# Editing an antibody Fv against a bacterial BRCT domain

A tryptophan on a short strand lies amid the helices and loops that form the binding site on this target, a BRCT domain-containing protein from Bacilli. The binder is an antibody Fv. All structures and binding effects described here are inferred by computation, not observed in an experiment.

Target sequence: FAEAPTQALVREFQELGVNLKLISDAPVATHTVFSGKKLVLTGKLTMFSRKDASDWLERQGAIVSGSVSKKTDLLIAGTDAGSKLTKAQELGVEIWSEAQFRDTMKA

Starting Fv: VH: EVQLLESGGGLVQPGGSLRLTCATSGFTFSDYSMSWVRQAPGKGLEWVSSYNALLDDAYYADSVKGRFTISRDNSKSTLSLHMNSLRAEDSALYFCAKGFEPIISNYYFDSWGQGTLVTVSS VL: DIQMTQSPSTLSASVGDRVTITCRASQSIFPSLAWYQQKPGKAPKLLIYTALALQSGVPSRFSGSGSGTEFTLTISSLQPDDFATYYCQHSSKHLVTFGQGTKVEIK

The predicted pose of the binder on its target:
Amino acid sequence: FAEAPTQALVREFQELGVNLKLISDAPVATHTVFSGKKLVLTGKLTMFSRKDASDWLERQGAIVSGSVSKKTDLLIAGTDAGSKLTKAQELGVEIWSEAQFRDTMKA
Amino acid sequence: EVQLLESGGGLVQPGGSLRLTCATSGFTFSDYSMSWVRQAPGKGLEWVSSYNALLDDAYYADSVKGRFTISRDNSKSTLSLHMNSLRAEDSALYFCAKGFEPIISNYYFDSWGQGTLVTVSS
Amino acid sequence: DIQMTQSPSTLSASVGDRVTITCRASQSIFPSLAWYQQKPGKAPKLLIYTALALQSGVPSRFSGSGSGTEFTLTISSLQPDDFATYYCQHSSKHLVTFGQGTKVEIK
Repeated sequence: FAEAPTQALVREFQELGVNLKLISDAPVATHTVFSGKKLVLTGKLTMFSRKDASDWLERQGAIVSGSVSKKTDLLIAGTDAGSKLTKAQELGVEIWSEAQFRDTMKA
Repeated sequence: EVQLLESGGGLVQPGGSLRLTCATSGFTFSDYSMSWVRQAPGKGLEWVSSYNALLDDAYYADSVKGRFTISRDNSKSTLSLHMNSLRAEDSALYFCAKGFEPIISNYYFDSWGQGTLVTVSS
Repeated sequence: DIQMTQSPSTLSASVGDRVTITCRASQSIFPSLAWYQQKPGKAPKLLIYTALALQSGVPSRFSGSGSGTEFTLTISSLQPDDFATYYCQHSSKHLVTFGQGTKVEIK
């Protein structure tokens, strides 16, 4: 189900610096990988509003929290990510850049 | 343009030592995690070791732990693998591989060298 | 820790066929999973990262899917250039594991 409409929508976001609310109607069956997963957003996001990224992730069934722990499944790091990035590395938590998150959504 | 060039492979007796070097260019070397991955003739890929750029620390597969040491020289943009107590099962083509994102320690290898061959034989 | 088992070990297919390669994890994982293509005498090439995202320059006939313990690489219409061996790869806690490989042979 990684069809062209999802990829087209993400490309439009890149070009416009866009609000994730616009992709809420996209077919996103491949994004069920977030269901039940504990995520942390950190740093300064430049491609997405932090609220919109969090809201979208929660709609996919993710649990978005404010702190990194051994139970954290993914940290999404913007610029200036600071101590949460270092802690995630030390704990061996999976880390995606904002660009990797964007690219995974396009799939 | 990212370039990775491995050297230092060769024929060595069991119990011997070798040092592999990966010369790099085209990216800010100190920002990226770097890895060694090997492939025995006719076999699959096997991860050997990684240097985590953010933590400034090294990780090893169990099969090489205690015998191999990964290191880097940021001033020369080179990655090294010092291999001691070599065994026949260490015979392989050794690739240098670069991590995907600067600073982010993920192990998606987006650039690879062509490899340097290590043969351990009596 | 986590072992990755690919199936099939070898696959014969004709140009134009839809090809699916499976990578199974020994326990449920977050999709920090990559797919690589390796042609004889060449270094591996990254195709898919984060289980889903297509690397730049990789043809759109390649796609990744899956979550939990089962992940797939799909080639929607096999081309002569796709003769190669394919490896899945997972990383967790700074450790990296490859699947044993799947050789795709063109009939």

Binder residues are marked HC (heavy chain) or LC (light chain) and numbered sequentially along each chain. Unmarked residues belong to the target. Each candidate is built on, and compared with, the best design so far, called the parent.

## LC p.Ala53Ser

LC Ala53, in CDR-L2, rests against Asp103 on a target helix. In terms of predicted binding, serine makes the candidate far inferior to the parent.

The serine only grazes Asp103, and HC Glu101 and LC Phe30 lose some packing. A hydroxyl may be costly to bury here, though the contacts hardly explain so large an effect.

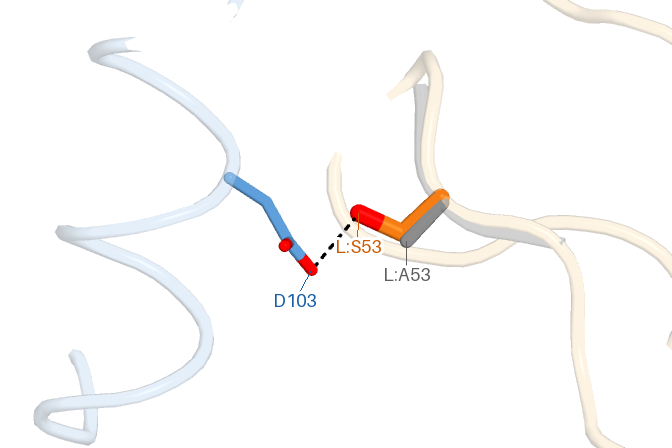
LC p.Ala53Ser near Asp103, with the parent laid onto the new pose, the old side chain gray, the new one orange and target residues blue. The close-ups each come from a single predicted structure, whose polar contacts are dashed; some don't hold up in repeat predictions, and the text doesn't count them.

## HC p.Leu54Met

HC Leu54, in CDR-H2, lies against Leu85 and Gln89 on another helix. The model suggests that methionine diminishes binding.

It keeps Gln89 but loses Leu85, as does HC Ile104. A slender, flexible chain may cover this helix face less well.

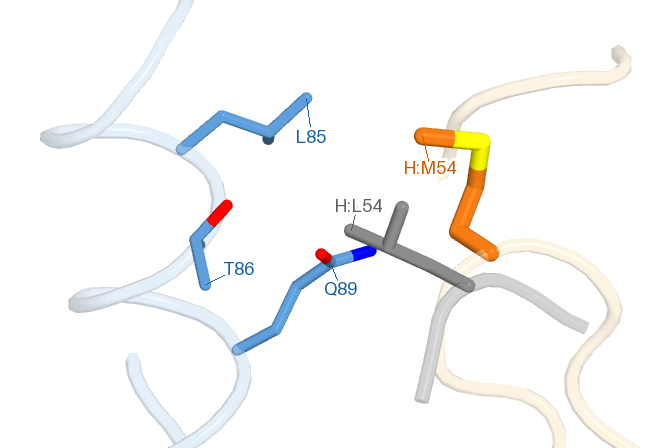
HC p.Leu54Met beside Leu85, Thr86 and Gln89.

## LC p.Ser32Tyr

LC Ser32, in CDR-L1, touches Glu94. The predicted verdict on the tyrosine variant is an impaired binder.

The ring still meets Glu94 but finds no new partner, while HC Glu101 loses its packing against Ser97. The added bulk may be hard to accommodate.

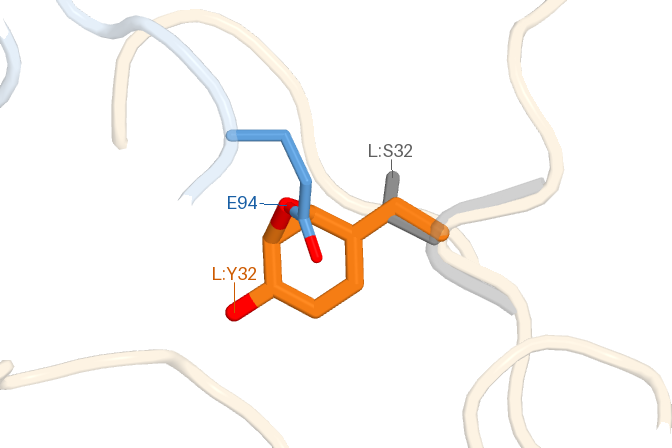
LC p.Ser32Tyr beside Glu94.

## HC p.Leu54Phe, p.Leu55Tyr and p.Glu101Met

HC Leu54 contacts Leu85 and Gln89, and HC Leu55 contacts Gln89 and Glu90. HC Glu101, in CDR-H3, hydrogen-bonds to Ser97 and lies against Gln100. Together, the edits presumably leave binding far inferior to the parent's.

The model cannot place this candidate reliably. Adjacent rings might crowd the helix, and methionine cannot replace glutamate's hydrogen bond, but no single cause can be identified.

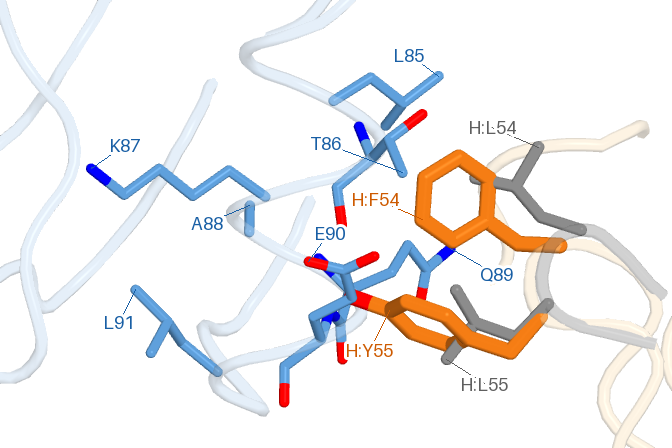
HC p.Leu54Phe and p.Leu55Tyr, laid onto the parent's pose, beside target residues Leu85 through Leu91.

## HC p.Ile104Met with LC p.Pro31Gly and p.Tyr49Arg

HC Ile104 nestles against Leu85 and Ile95, and LC Pro31 touches Val33. The framework residue LC Tyr49 lies against Gln100 and Asp103, hydrogen-bonding to the latter. By the model's account, this combination likely diminishes binding.

Methionine trades Leu85 for Ser97, glycine makes no lasting contact, and arginine forms a salt bridge with Asp103. That bridge and a new hydrogen bond from LC Ser32 to Glu94 apparently do not offset the lost nonpolar contact, although the edits cannot be judged separately.

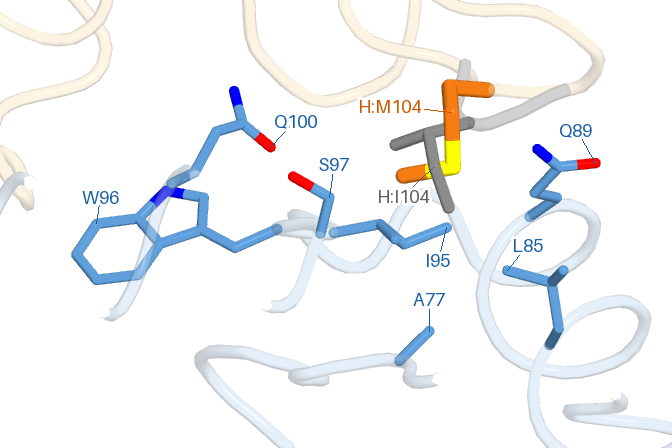
HC p.Ile104Met among Leu85, Gln89, Ile95, Trp96 and Ser97.

## LC p.Lys93Val

LC Lys93, in CDR-L3, only brushes Leu91 and Gly92. The valine variant is predicted to be a severely impaired binder.

No dependable pose emerges, which such faint contacts do not explain. Lysine may support the loop's shape or offer a useful charge near this acidic surface.

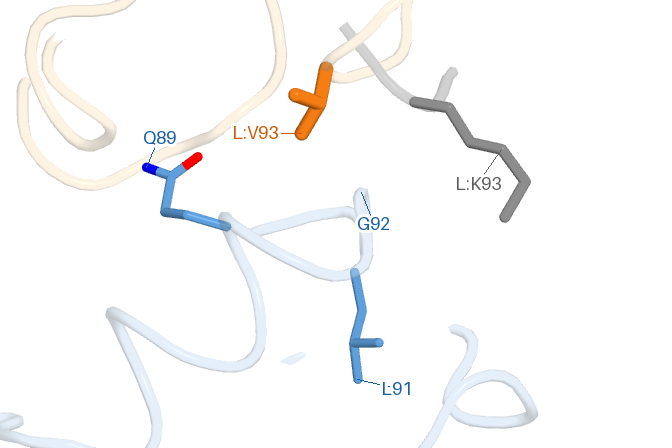
LC p.Lys93Val, laid onto the parent's pose, near Gln89, Leu91 and Gly92.

## HC p.Leu55Ile with LC p.Phe30Tyr and p.Pro31Lys

HC Leu55 touches Gln89 and Glu90, and LC Pro31 touches Val33. LC Phe30 sits among Phe34, Lys37, Asp73, Leu74, Glu94 and Trp96. The edited binder is expected to be far inferior to the parent.

Its position on the target is uncertain. Adding a hydroxyl and a charge beside a largely nonpolar patch could be costly, but the isoleucine may also contribute.

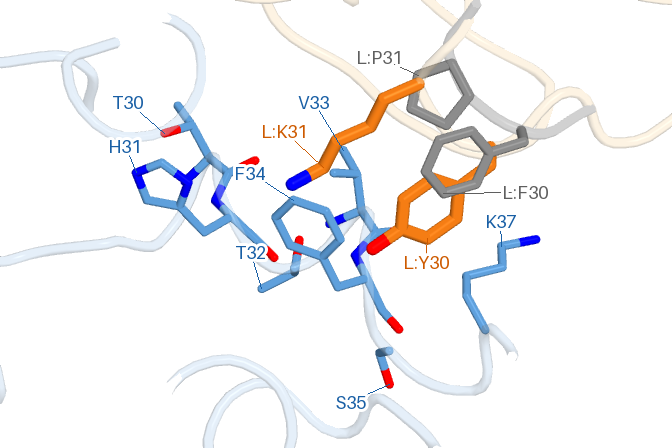
LC p.Phe30Tyr and p.Pro31Lys, laid onto the parent's pose, near Val33, Phe34 and Lys37.

## HC p.Ser105Ala with LC p.Ser32Thr and p.Leu52Tyr

HC Ser105 hydrogen-bonds to Gln89, LC Ser32 touches Glu94, and LC Leu52 rests on Thr104. According to the model, these edits likely have no appreciable effect on binding.

Alanine bonds to Gln89 through its backbone, threonine keeps Glu94, and tyrosine reaches Ala107 instead of Thr104. LC Thr50 switches its hydrogen bond from Thr104 to Gln100. These exchanges seem roughly to balance, and the parent is retained.

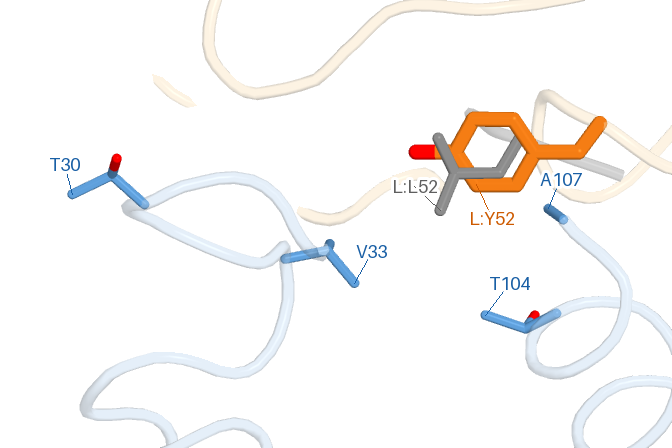
LC p.Leu52Tyr near Val33, Thr104 and Ala107.

## HC p.Ile104Asp

HC Ile104 extends from CDR-H3 to Leu85 and Ile95. The computed verdict on the aspartate variant is a severely impaired binder.

The model finds no convincing arrangement for the complex. A carboxylate among these nonpolar side chains would probably shed its water without gaining a compensating partner.

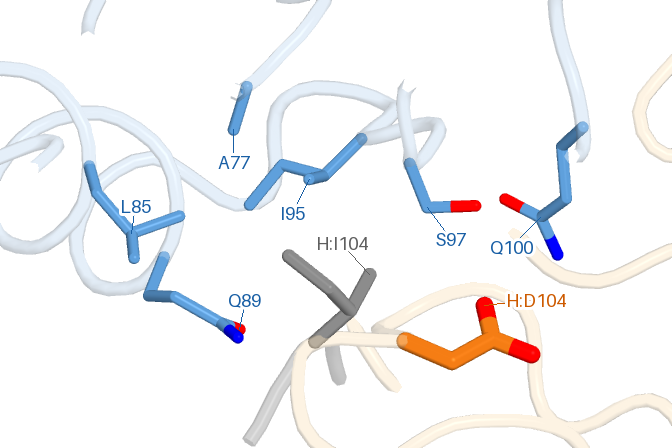
HC p.Ile104Asp near Ala77, Leu85, Gln89 and Ile95.

## HC p.Leu54Phe with LC p.Leu52Glu and p.Ser91Gly

HC Leu54 contacts Leu85 and Gln89, LC Leu52 contacts Thr104, and LC Ser91 skims Glu94. For binding the target, this set presumably makes the candidate inferior to the parent.

Phenylalanine adds Thr86 to leucine's contacts, while glutamate and glycine touch the target only lightly. LC Ser28 gains a hydrogen bond to Lys37, but HC Asn52 loses its bond to Gln89. The ring appears to fit, so the cost may lie in that lost bond or in the light-chain edits.

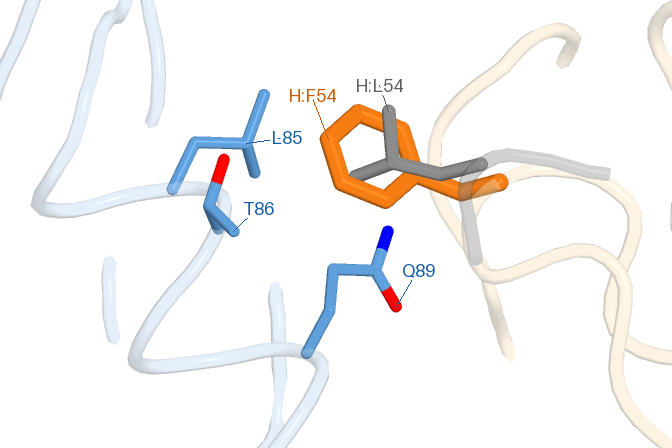
HC p.Leu54Phe beside Leu85, Thr86 and Gln89.

## LC p.Lys93Tyr

LC Lys93 makes only glancing contact with Leu91 and Gly92. The model indicates that tyrosine greatly diminishes binding.

The ring settles against Gly92 and the pose shifts. CDR-H3 gains hydrogen bonds to Glu94 and the Ile95 backbone, but CDR-H2 loses contacts with Leu85, Gln89 and Glu90. Since valine also fares badly, the lysine itself probably supplies something that both replacements lack.

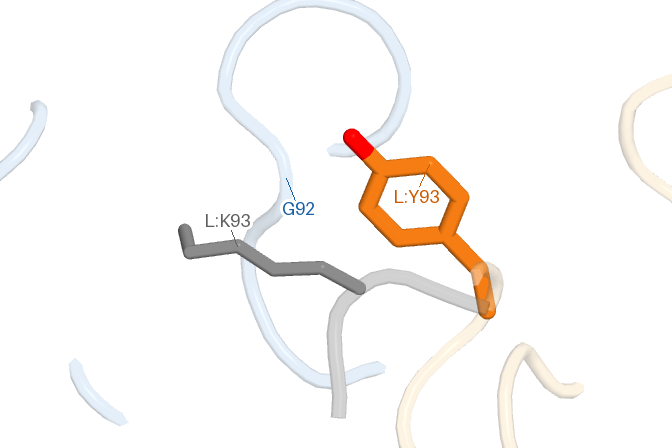
LC p.Lys93Tyr near Gly92, with the parent laid onto the new pose.

## HC p.Phe100Ala

HC Phe100, in CDR-H3, leans on Gln100. The predicted verdict on the alanine variant is an improved binder, and it becomes the parent.

Alanine makes no persistent contact, but HC Ile104 now reaches Trp96. Removing the ring may let the loop settle closer to the target's strand.

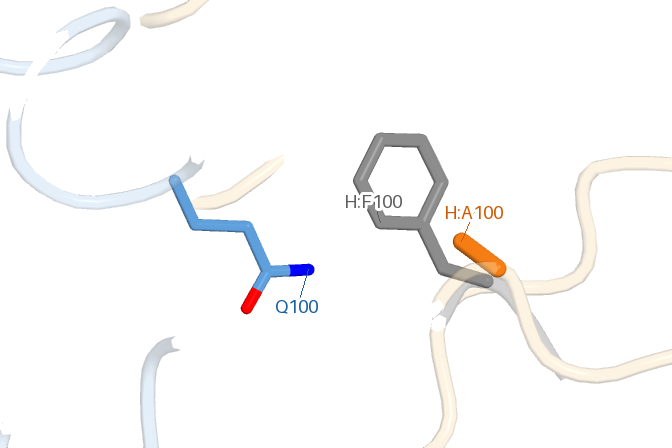
HC p.Phe100Ala near Gln100.

## LC p.Pro31Leu

LC Pro31 touches Val33. In terms of modelled binding, leucine makes the candidate superior to the parent, and the edit is carried forward.

Leucine keeps Val33 and extends to Trp96, while LC Phe30 gives up Glu94 and Trp96. A longer nonpolar side chain plausibly fills the space between the valine and the tryptophan better.

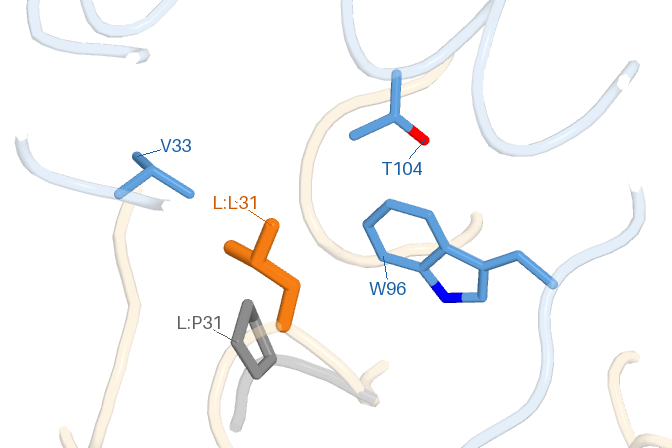
LC p.Pro31Leu among Val33, Trp96 and Thr104.

## HC p.Leu54Tyr and p.Gly99Ala with LC p.Ser91Thr

HC Leu54 lies against Leu85 and Gln89, HC Gly99 has no regular partner, and LC Ser91 skims Glu94. The model suggests that these edits enhance binding, and all three pass into the new parent.

Tyrosine covers Leu85, Thr86 and Gln89 and hydrogen-bonds to Thr86, a bond that phenylalanine did not make. HC Ile104 loses Leu85. Neither the alanine nor the threonine holds a contact, yet either could shape its loop, so the gain belongs to the set.

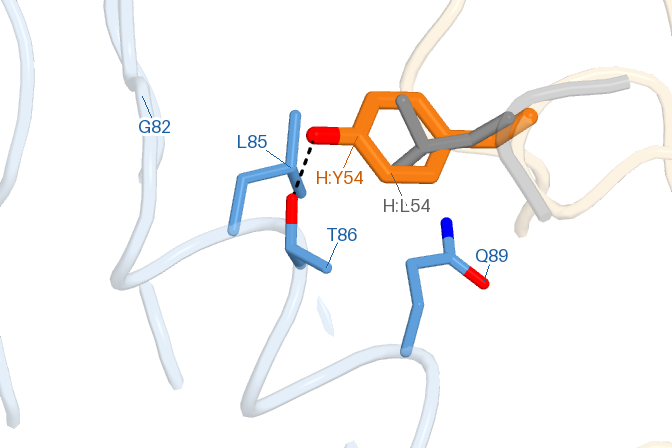
HC p.Leu54Tyr beside Gly82, Leu85, Thr86 and Gln89.

## HC p.Tyr54Glu, p.Ile104Asp and p.Asn106Asp

HC Tyr54 covers the helix around Thr86. HC Ile104 lies along Ile95, Trp96 and Ser97, with a backbone hydrogen bond to Gln89. HC Asn106 bonds to Gln100 and the Ile95 backbone. The computed verdict on this variant is a severely impaired binder.

No trustworthy pose is found. The edits bring negative charge to an already acidic site and remove nonpolar surface. HC p.Ile104Asp was very damaging alone in an earlier parent and may suffice to explain the result.

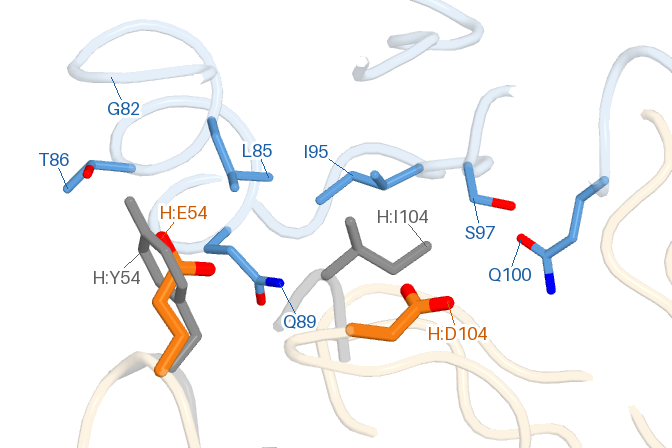
HC p.Ile104Asp and p.Tyr54Glu, laid onto the parent's pose, near Leu85, Thr86, Gln89 and Ile95.

## The resulting Fv

The best design carries HC p.Leu54Tyr, p.Gly99Ala and p.Phe100Ala with LC p.Pro31Leu and p.Ser91Thr. It is predicted to bind far better than the starting Fv, and its interface is modelled with confidence.

Final Fv: VH: EVQLLESGGGLVQPGGSLRLTCATSGFTFSDYSMSWVRQAPGKGLEWVSSYNAYLDDAYYADSVKGRFTISRDNSKSTLSLHMNSLRAEDSALYFCAKAAEPIISNYYFDSWGQGTLVTVSS VL: DIQMTQSPSTLSASVGDRVTITCRASQSIFLSLAWYQQKPGKAPKLLIYTALALQSGVPSRFSGSGSGTEFTLTISSLQPDDFATYYCQHTSKHLVTFGQGTKVEIK

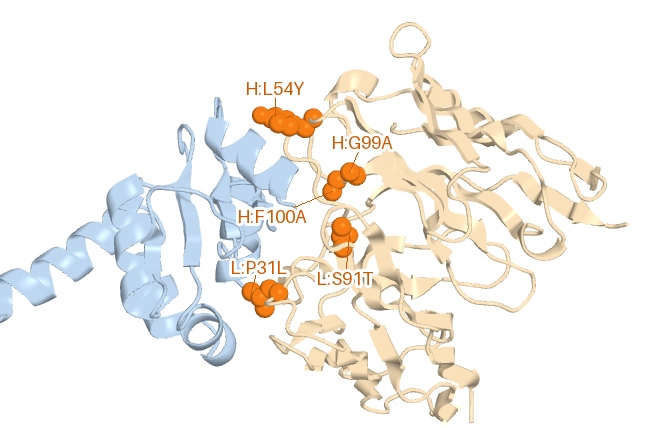
The final complex, with the target pale blue, the binder pale orange and side chains that differ from the start as orange spheres.

## What the target wants

The predictions favor nonpolar side chains around Trp96: isoleucine at HC 104 along the strand, leucine at LC 31 between Val33 and Trp96, and phenylalanine at LC 30 against Phe34 and Leu74. On the helix bearing Gln89, the best design uses tyrosine at HC 54, which can both pack and hydrogen-bond, beside leucine at HC 55.

Polar partners complete the modelled interface. HC Asn52 and LC His94 engage Gln89, HC Tyr108 and LC Ser32 engage Glu94, and HC Glu101 and HC Asn106 bond to Ser97 and Gln100, respectively. LC Tyr49 and LC Thr50 hold Asp103 and Thr104.

The predictions also favor alanine at HC 100 and LC 53, a small residue at LC 32, and lysine at LC 93 despite its faint contacts. They argue against aspartate at HC 104, methionine at HC 54, tyrosine at LC 32, serine at LC 53, and valine or tyrosine at LC 93.